The target is a predicted nucleotidyltransferase from Chromatiaceae.

Target sequence: MAHPHPQSSSRASRGKTATQCPFDYSRLKARWAEQRQESANLSECLLDQVEREGAAVFSRYHATRAIAFGSLVEGRVHPRSDIDLVVLGTDPTDYWALRRDLEETIGRPIDLHTESDDARFVAKAIDRGKVIYAA

Starting binder: MSKEERLEKAFENYGNIADNPEFIKLLQAISREKGEEVYDYFKRSGRKVTEKDRRKLMLFFRKLLEKA

Modelled complex:
């Protein structure tokens, strides 16, 4: 009985089931659920950090909006995930300085997108993302 | 040759932009400040320029040339 409480007891050959599944699959499922919760917790903390710590950088570069998207807003961040951002309103000739300052401030790689990127990609990211800064 | 074609040709043969003197000279001829920013970014990372980074650099260069 891997599950917390009995699921439907539809099969009579319960004793034979161990032969068809030689190791306890319930531990693997429990590990996966724990990993999903850990990813969700990390994503929430990281999103909060980016919103809190990124504001000064976005302001310095005259951003009008910043949108987080991808694994960060979907709760799927792992310890080495990049942070996916769309930043709007900045001077395109400041791109590398902006990316540097964000990465130094947050302590993680930033996959930085702006109006200069593919318009359909950027529009989808904005539609599905979370606004974390607005000037 | 158009500005875009020169830029694309300059990127075709680069494996590590931070260590390519001809690329750095080109950046600095357009803008010393911006060339130094790009060099410092990739020097700090210590990693090779990815294909995504190459596309971002191409867009960046195009914007610099428009303002030059």
């Amino acid at each position: 009985m891997a599950h917390p409480h009995p699921q439907s007891s539809s099969r009579a050959s319960r004793g034979k089931t161990a032969t068809q599944c030689p190791f306890d699959y319930s531990r693997l499922k429990a590990r996966w659920a724990e990993q999903r919760q850990e990813s969700a917790n990390l994503s929430e903390c990281l999103l909060d950090q980016v919103e809190r710590e990124g504001a000064a950088v976005f302001s310095r570069y005259h951003a009008t909006r910043a949108i987080a998207f991808g694994s960060l807003v979907e709760g799927r961040v792992h310890p080495r995930s990049d942070i996916d951002l769309v930043v709007l309103g900045t001077d395109p000739t400041d791109y590398w300085a902006l990316r540097r300052d964000l990465e130094e401030t947050i302590g993680r790689p930033i996959d930085l997108h702006t109006e200069s990127d593919d318009a359909r990609f950027v529009a989808k990211a904005i539609d599905r993302g979370k606004v974390i800064y607005a000037a | 040759m158009s500005k875009e074609e020169r830029l694309e040709k300059a990127f075709e043969n680069y494996g590590n932009i931070a260590d390519n003197p001809e690329f750095i000279k080109l950046l600095q001829a357009i803008s010393r400040e911006k060339g130094e920013e790009v060099y410092d970014y990739f020097k700090r990372s210590g990693r090779k320029v990815t294909e995504k980074d190459r596309r971002k650099l191409m867009l960046f260069f195009r914007k610099l040339l428009e303002k030059a």

All structures and binding outcomes here come from computation, and none was measured experimentally.

## Variant 1

Y41N+F42L+K56W+L57F changed binder residues that all touched target W96. In helix 3, Y41 also hydrogen-bonded to target R99 and E103; in helix 4, K56 bonded to target L112, H113 and D117.

Predicted affinity fell sharply from that of the starting design, which remained the parent. No reliable complex emerged. Remodelling so much around W96 probably spoiled the fit, though no single change could be blamed.

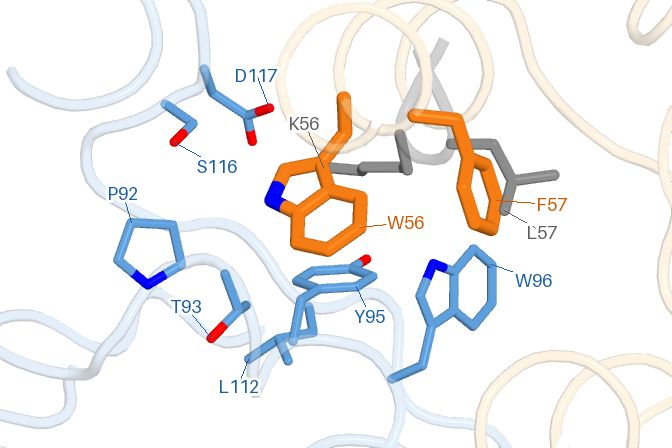
K56W and L57F near target Y95, W96 and D117, with old side chains gray, new ones orange and target residues blue. Only one of the repeated predictions is pictured each time, with dashes for its possible hydrogen bonds; the text follows the consensus of the predictions, so the two can differ.

## Variant 2

K34R+R44Y altered helix 3. K34 had bonded to the backbone of target T93 and formed a salt bridge with D94, while R44 paired with target E104 near the positively charged R100.

The variant was predicted to bind worse. R34 kept the salt bridge but lost the backbone bond, and Y44 only grazed R100. The lost polar links may have outweighed any relief from repulsion.

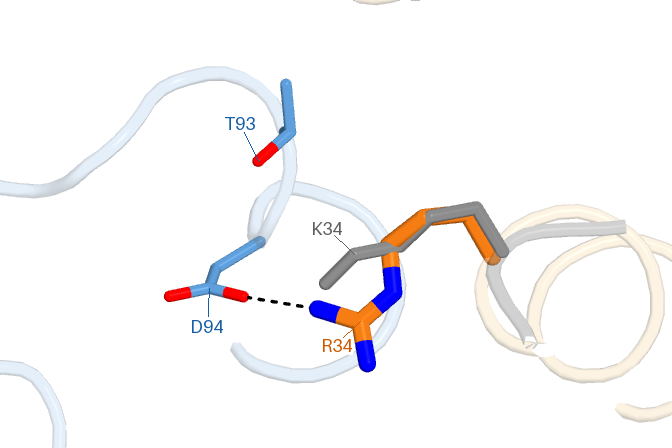
K34R beside target T93 and D94.

## Variant 3

E37R+F42Y+R44E+R47F replaced E37 and loop residue R47, which sat near like charges on target D94 and R99, respectively. It also replaced F42, against target W96, and R44, paired with E104.

These changes were expected to reduce affinity greatly, and the binder's placement became uncertain. An acid facing E104 or an added hydroxyl beside W96 could have been responsible.

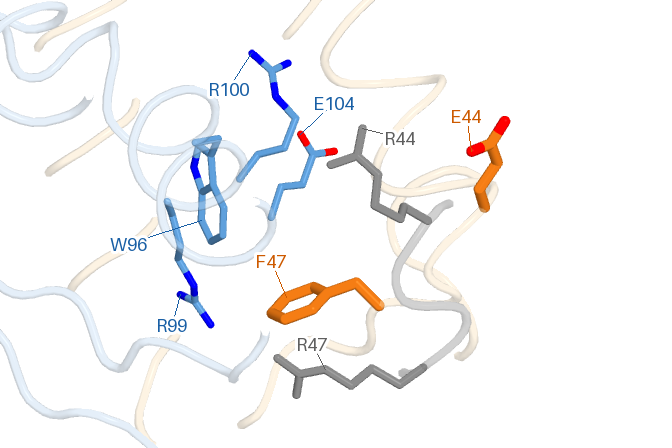
R44E and R47F overlaid on the parent's pose, near target R99, R100 and E104.

## Variant 4

E37Y+K52M removed the helix 3 acid near target D94 and the helix 4 lysine paired with target D111.

It was inferior to the parent by the score. Y37 rested against target A97 and binder D40 gained a salt bridge with R100, but M52 made no lasting contact. Binder K34 and K56 also lost hydrogen bonds, so the gains apparently failed to cover the polar losses.

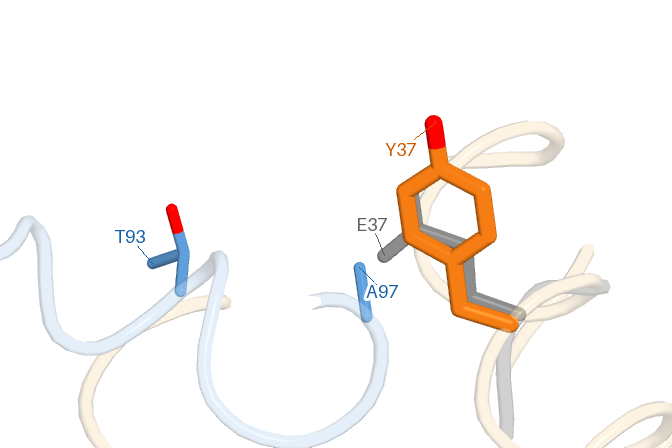
E37Y with target T93 and A97.

## Variant 5

In helix 4, D53E+K63A lengthened the acid paired with target R99 and shortened the lysine lying against target P92.

Predicted affinity was essentially unchanged, and the parent stayed. E53 kept the salt bridge while leaning against W96 and R99, and A63 still reached P92. The lysine's long, charged side chain seemed dispensable.

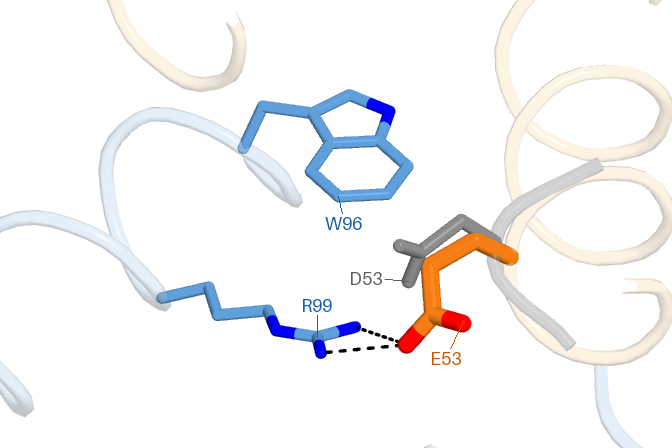
D53E beside target W96 and R99.

## Variant 6

F42I+F60L replaced aromatic rings in helices 3 and 4. Both had touched target W96, and F60 also met T93.

The pair was expected to reduce affinity. I42 lost steady contact with the target, L60 retained only T93, and the bonds from binder K52 and K56 rearranged. The smaller aliphatic side chains probably left the broad tryptophan ring less well covered.

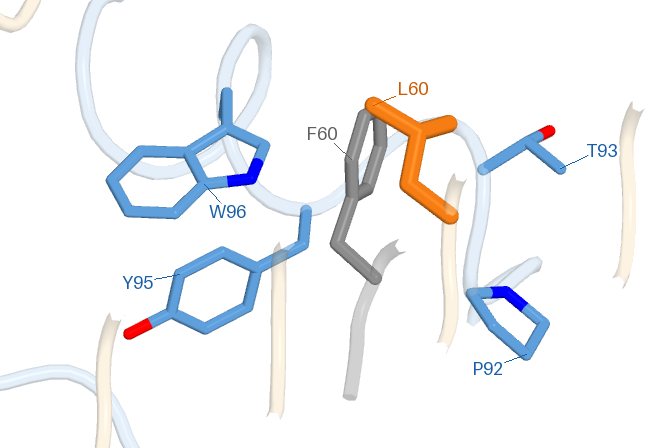
F60L among target P92, T93, Y95 and W96.

## Variant 7

R44V+D53E+L57M+K67L changed the binder's salt-bridge partners for target E104, R99 and D91, along with L57, which touched W96.

This variant was predicted to bind far worse and gave no dependable docking arrangement. D53E had been tolerated in variant 5, so suspicion fell on the lost positive charges or the altered packing at 57.

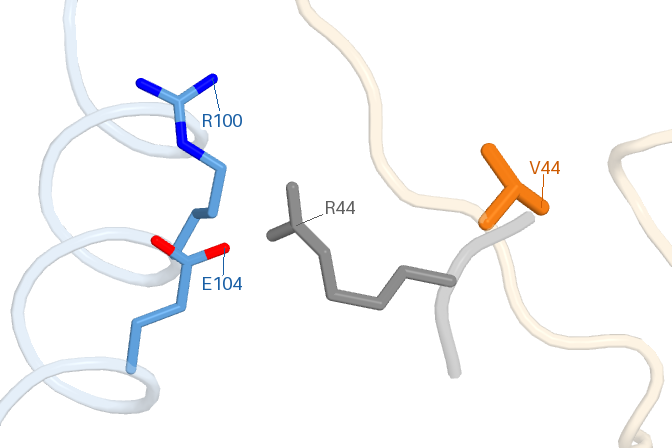
R44V overlaid on the parent's pose, near target R100 and E104.

## Variant 8

K52H+K63A replaced the helix 4 lysines that paired with target D111 and touched target P92.

Predicted affinity rose, and this variant became the parent. H52 hydrogen-bonded to target D111 and the L112 backbone and lay against H113, while A63 kept the P92 contact. Binder K56 traded its bonds to L112 and H113 for one to T114. Histidine's combination of a flat ring and polar atoms may have suited this strand, although K52H was not tested alone.

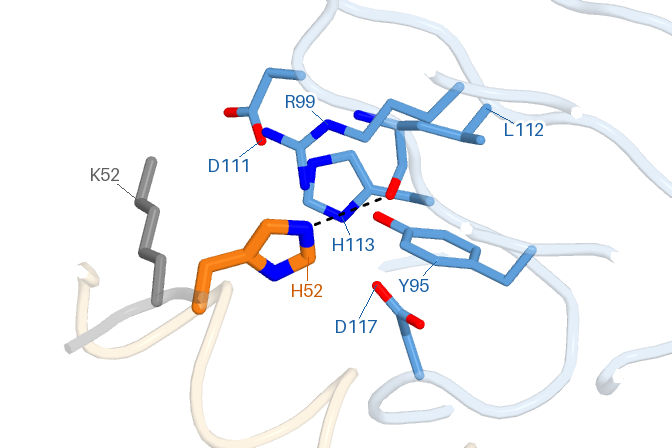
K52H near target D111, L112 and H113.

## Variant 9

Y41V+L57W changed two binder neighbours of target W96. Y41 had also stretched along R99, R100 and E103, hydrogen-bonding to R99 and E103.

Predicted affinity dropped steeply. V41 and W57 both touched W96, but the tyrosine's other contacts vanished, and binder V38 and F42 lost W96. Valine could not span the target helix, and the bulky W57 may have pushed its neighbours away.

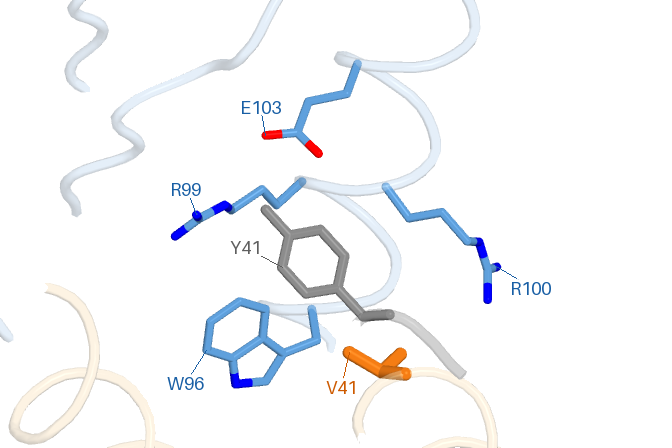
Y41V facing target W96, R99, R100 and E103.

## Variant 10

H52Y+A63N replaced the histidine contacting target D111, L112 and H113, and the alanine against target P92.

The result was inferior by the score. Y52 kept L112 and H113 but lost the D111 bond, and binder K56 no longer pressed against D117. N63 still met P92. Either the lost contacts or a polar amide beside proline might explain the decline.

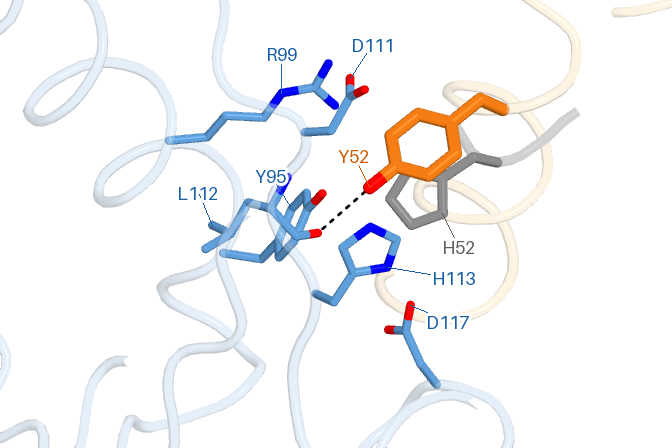
H52Y near target D111, L112 and H113.

## Variant 11

E37G+R44Q+A63S+L64D changed E37, which only brushed the target, R44, paired with target E104, and A63 and L64, against target P92 and T93.

The combination was predicted to bind much worse. Q44 hydrogen-bonded to E104, but the other new residues made no stable contact, and binder K34 lost its bonds to T93 and D94. Polar replacements probably undid the helix 4 packing, and glycine may have loosened helix 3.

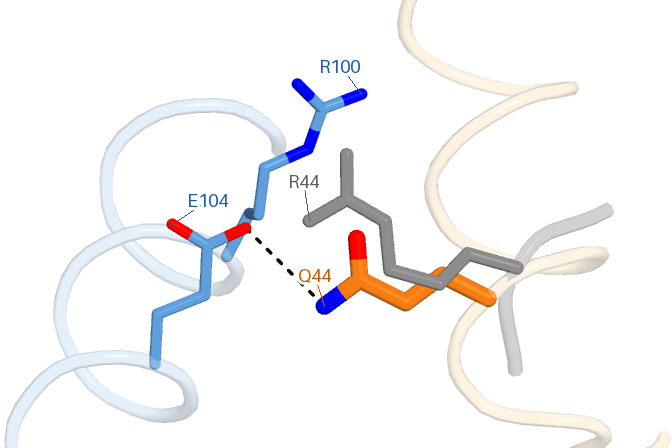
R44Q with target R100 and E104.

## Variant 12

H52Y+L59Q again replaced the histidine at the target's D111–H113 stretch, this time with the helix 4 leucine that touched target S116.

It was about level with the parent by the score and was not carried forward. Y52 exchanged the D111 bond for one to D117, and Q59 bonded to the S116 backbone. Tyrosine was thus tolerable in this setting, perhaps because the new bonds offset the loss.

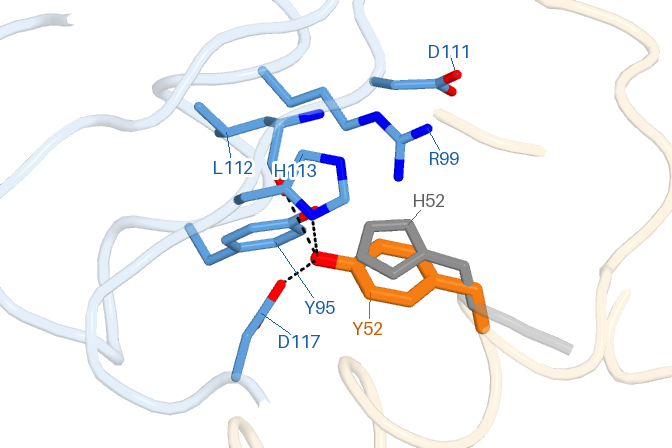
H52Y near target L112, H113 and D117.

## Variant 13

K25R+S45K+D53E+L59E changed K25 in helix 2 and S45 in helix 3, neither in steady contact with the target. D53 had touched target W96 and paired with R99, and L59 had rested against S116.

Together they were expected to enhance affinity, making this the new parent. K45 formed a salt bridge with target E103, E53 added packing against R99, and E59 hydrogen-bonded to S116 despite the nearby negative charge of D117. R25 stayed out of contact. Binder H52 now bonded to D117 instead of the L112 backbone, and K56 gained a bond to S116. The extra polar links plausibly helped, but their contributions could not be separated.

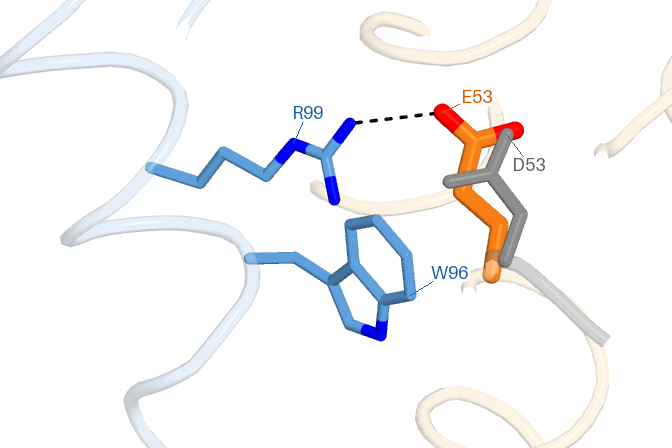
D53E with target W96 and R99.

## Variant 14

R44K+H52E replaced an arginine that now only skimmed target R100, E103 and E104, and the histidine that touched target H113 and bonded to D117.

Predicted affinity fell heavily, with no trustworthy complex to inspect. Repulsion between E52 and target D111 and D117 seemed a likelier cause than the conservative change at 44.

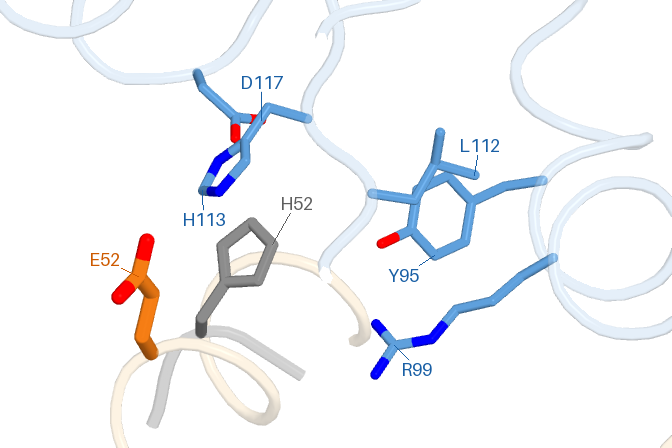
H52E overlaid on the parent's pose, near target H113 and D117.

## Variant 15

A18V+K67R changed a loop alanine without steady target contact and the helix 4 lysine bonded to target D91 and T93.

Predicted binding held about steady, so the parent was retained. V18 stayed clear of the target, R67 preserved the salt bridge and hydrogen bond, and binder R44 regained its pairing with E104. Either basic residue appeared adequate at 67.

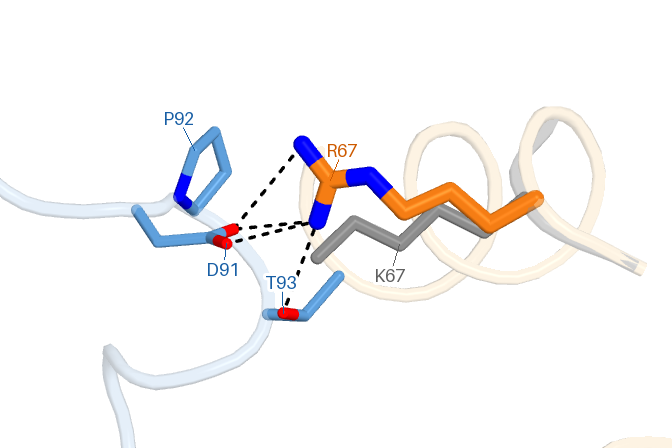
K67R beside target D91, P92 and T93.

## Variant 16

K34T+H52Q replaced the lysine bonded to target T93 and D94 and the histidine contacting target H113 and D117.

The variant was predicted to bind worse. T34 lost both links, whereas Q52 kept the histidine's contacts and added a bond to the L112 backbone. This pointed toward the short, uncharged threonine as the cost, without proving it.

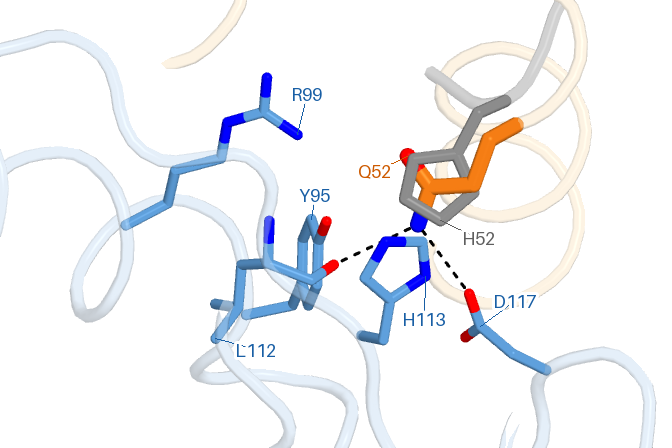
H52Q near target L112, H113 and D117.

## Variant 17

H52Q+K56E changed the same histidine together with K56, which lay along target Y95 and W96, hydrogen-bonded to T114 and S116, and paired with D117.

It was far inferior by the score, and the binding mode was unresolved. Q52 had maintained its contacts in variant 16, so reversing the charge opposite D117 was the more probable cause.

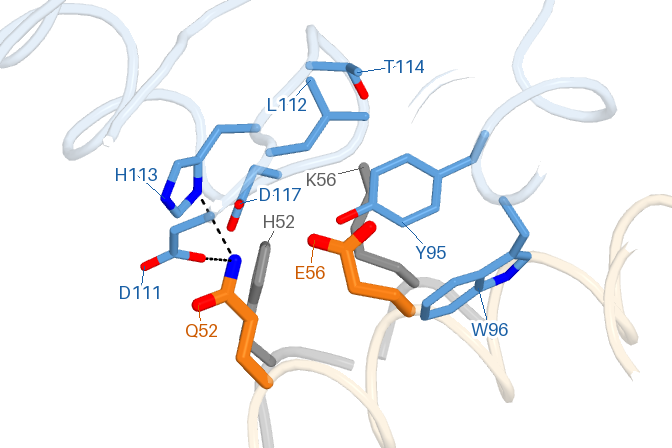
K56E and H52Q near target W96, H113, T114 and D117.

## Variant 18

E37A+R47Q+K56L+F60Q replaced E37, marginally touching target A97 and R100, and R47, near target R99. It also removed K56, with its bonds to target T114, S116 and D117, and F60, against T93 and W96.

A large drop in affinity was predicted, and the binder could not be placed reliably. Leucine could not supply the lysine's polar bonds, and glutamine lacked the aromatic face, so both may have contributed.

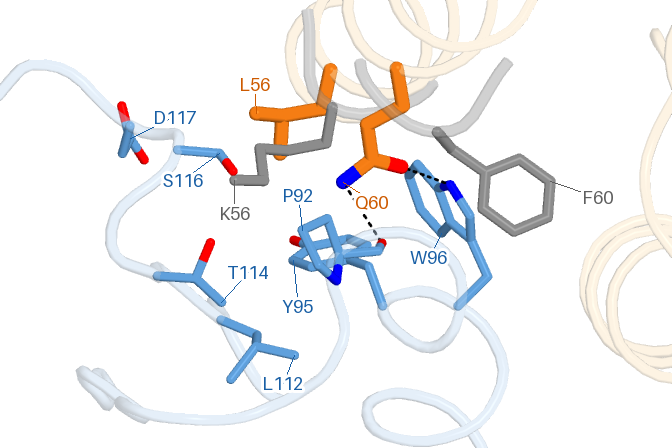
K56L and F60Q near target Y95, W96, T114 and D117.

## What the target wants

The best design was variant 13, which carried K25R+S45K+K52H+D53E+L59E+K63A. It had a confidently modelled interface and was predicted to bind better than the start.

Final binder: MSKEERLEKAFENYGNIADNPEFIRLLQAISREKGEEVYDYFKRKGRKVTEHERRKLMEFFRALLEKA

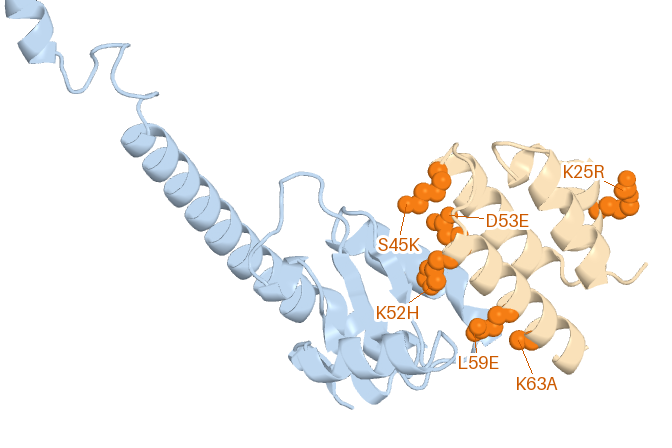
The final complex, with the target pale blue, the binder pale orange and side chains that differ from the start as orange spheres.

The predictions favored enclosing target W96 with binder V38, Y41, F42, L57 and F60, with Y41 also bonding to R99 and E103. Variants that shrank these aromatics or enlarged L57 all scored worse. Alanine at 63 and leucine at 64 sufficed to cover target P92 and T93.

Around that core, the models favored complementary charges: K34 for target D94, K45 for E103, an acid at 53 for R99, K56 for D117, and lysine or arginine at 67 for D91. They also favored a side chain at 52, such as histidine, that could both rest against H113 and hydrogen-bond nearby, and accepted a polar partner for S116 at 59.

The predictions argued against acids at 52, 56 or 64, removing the lysines at 34 or 56, and disturbing the packing around W96. Every variant combined several changes, so these preferences for individual positions remain inferences.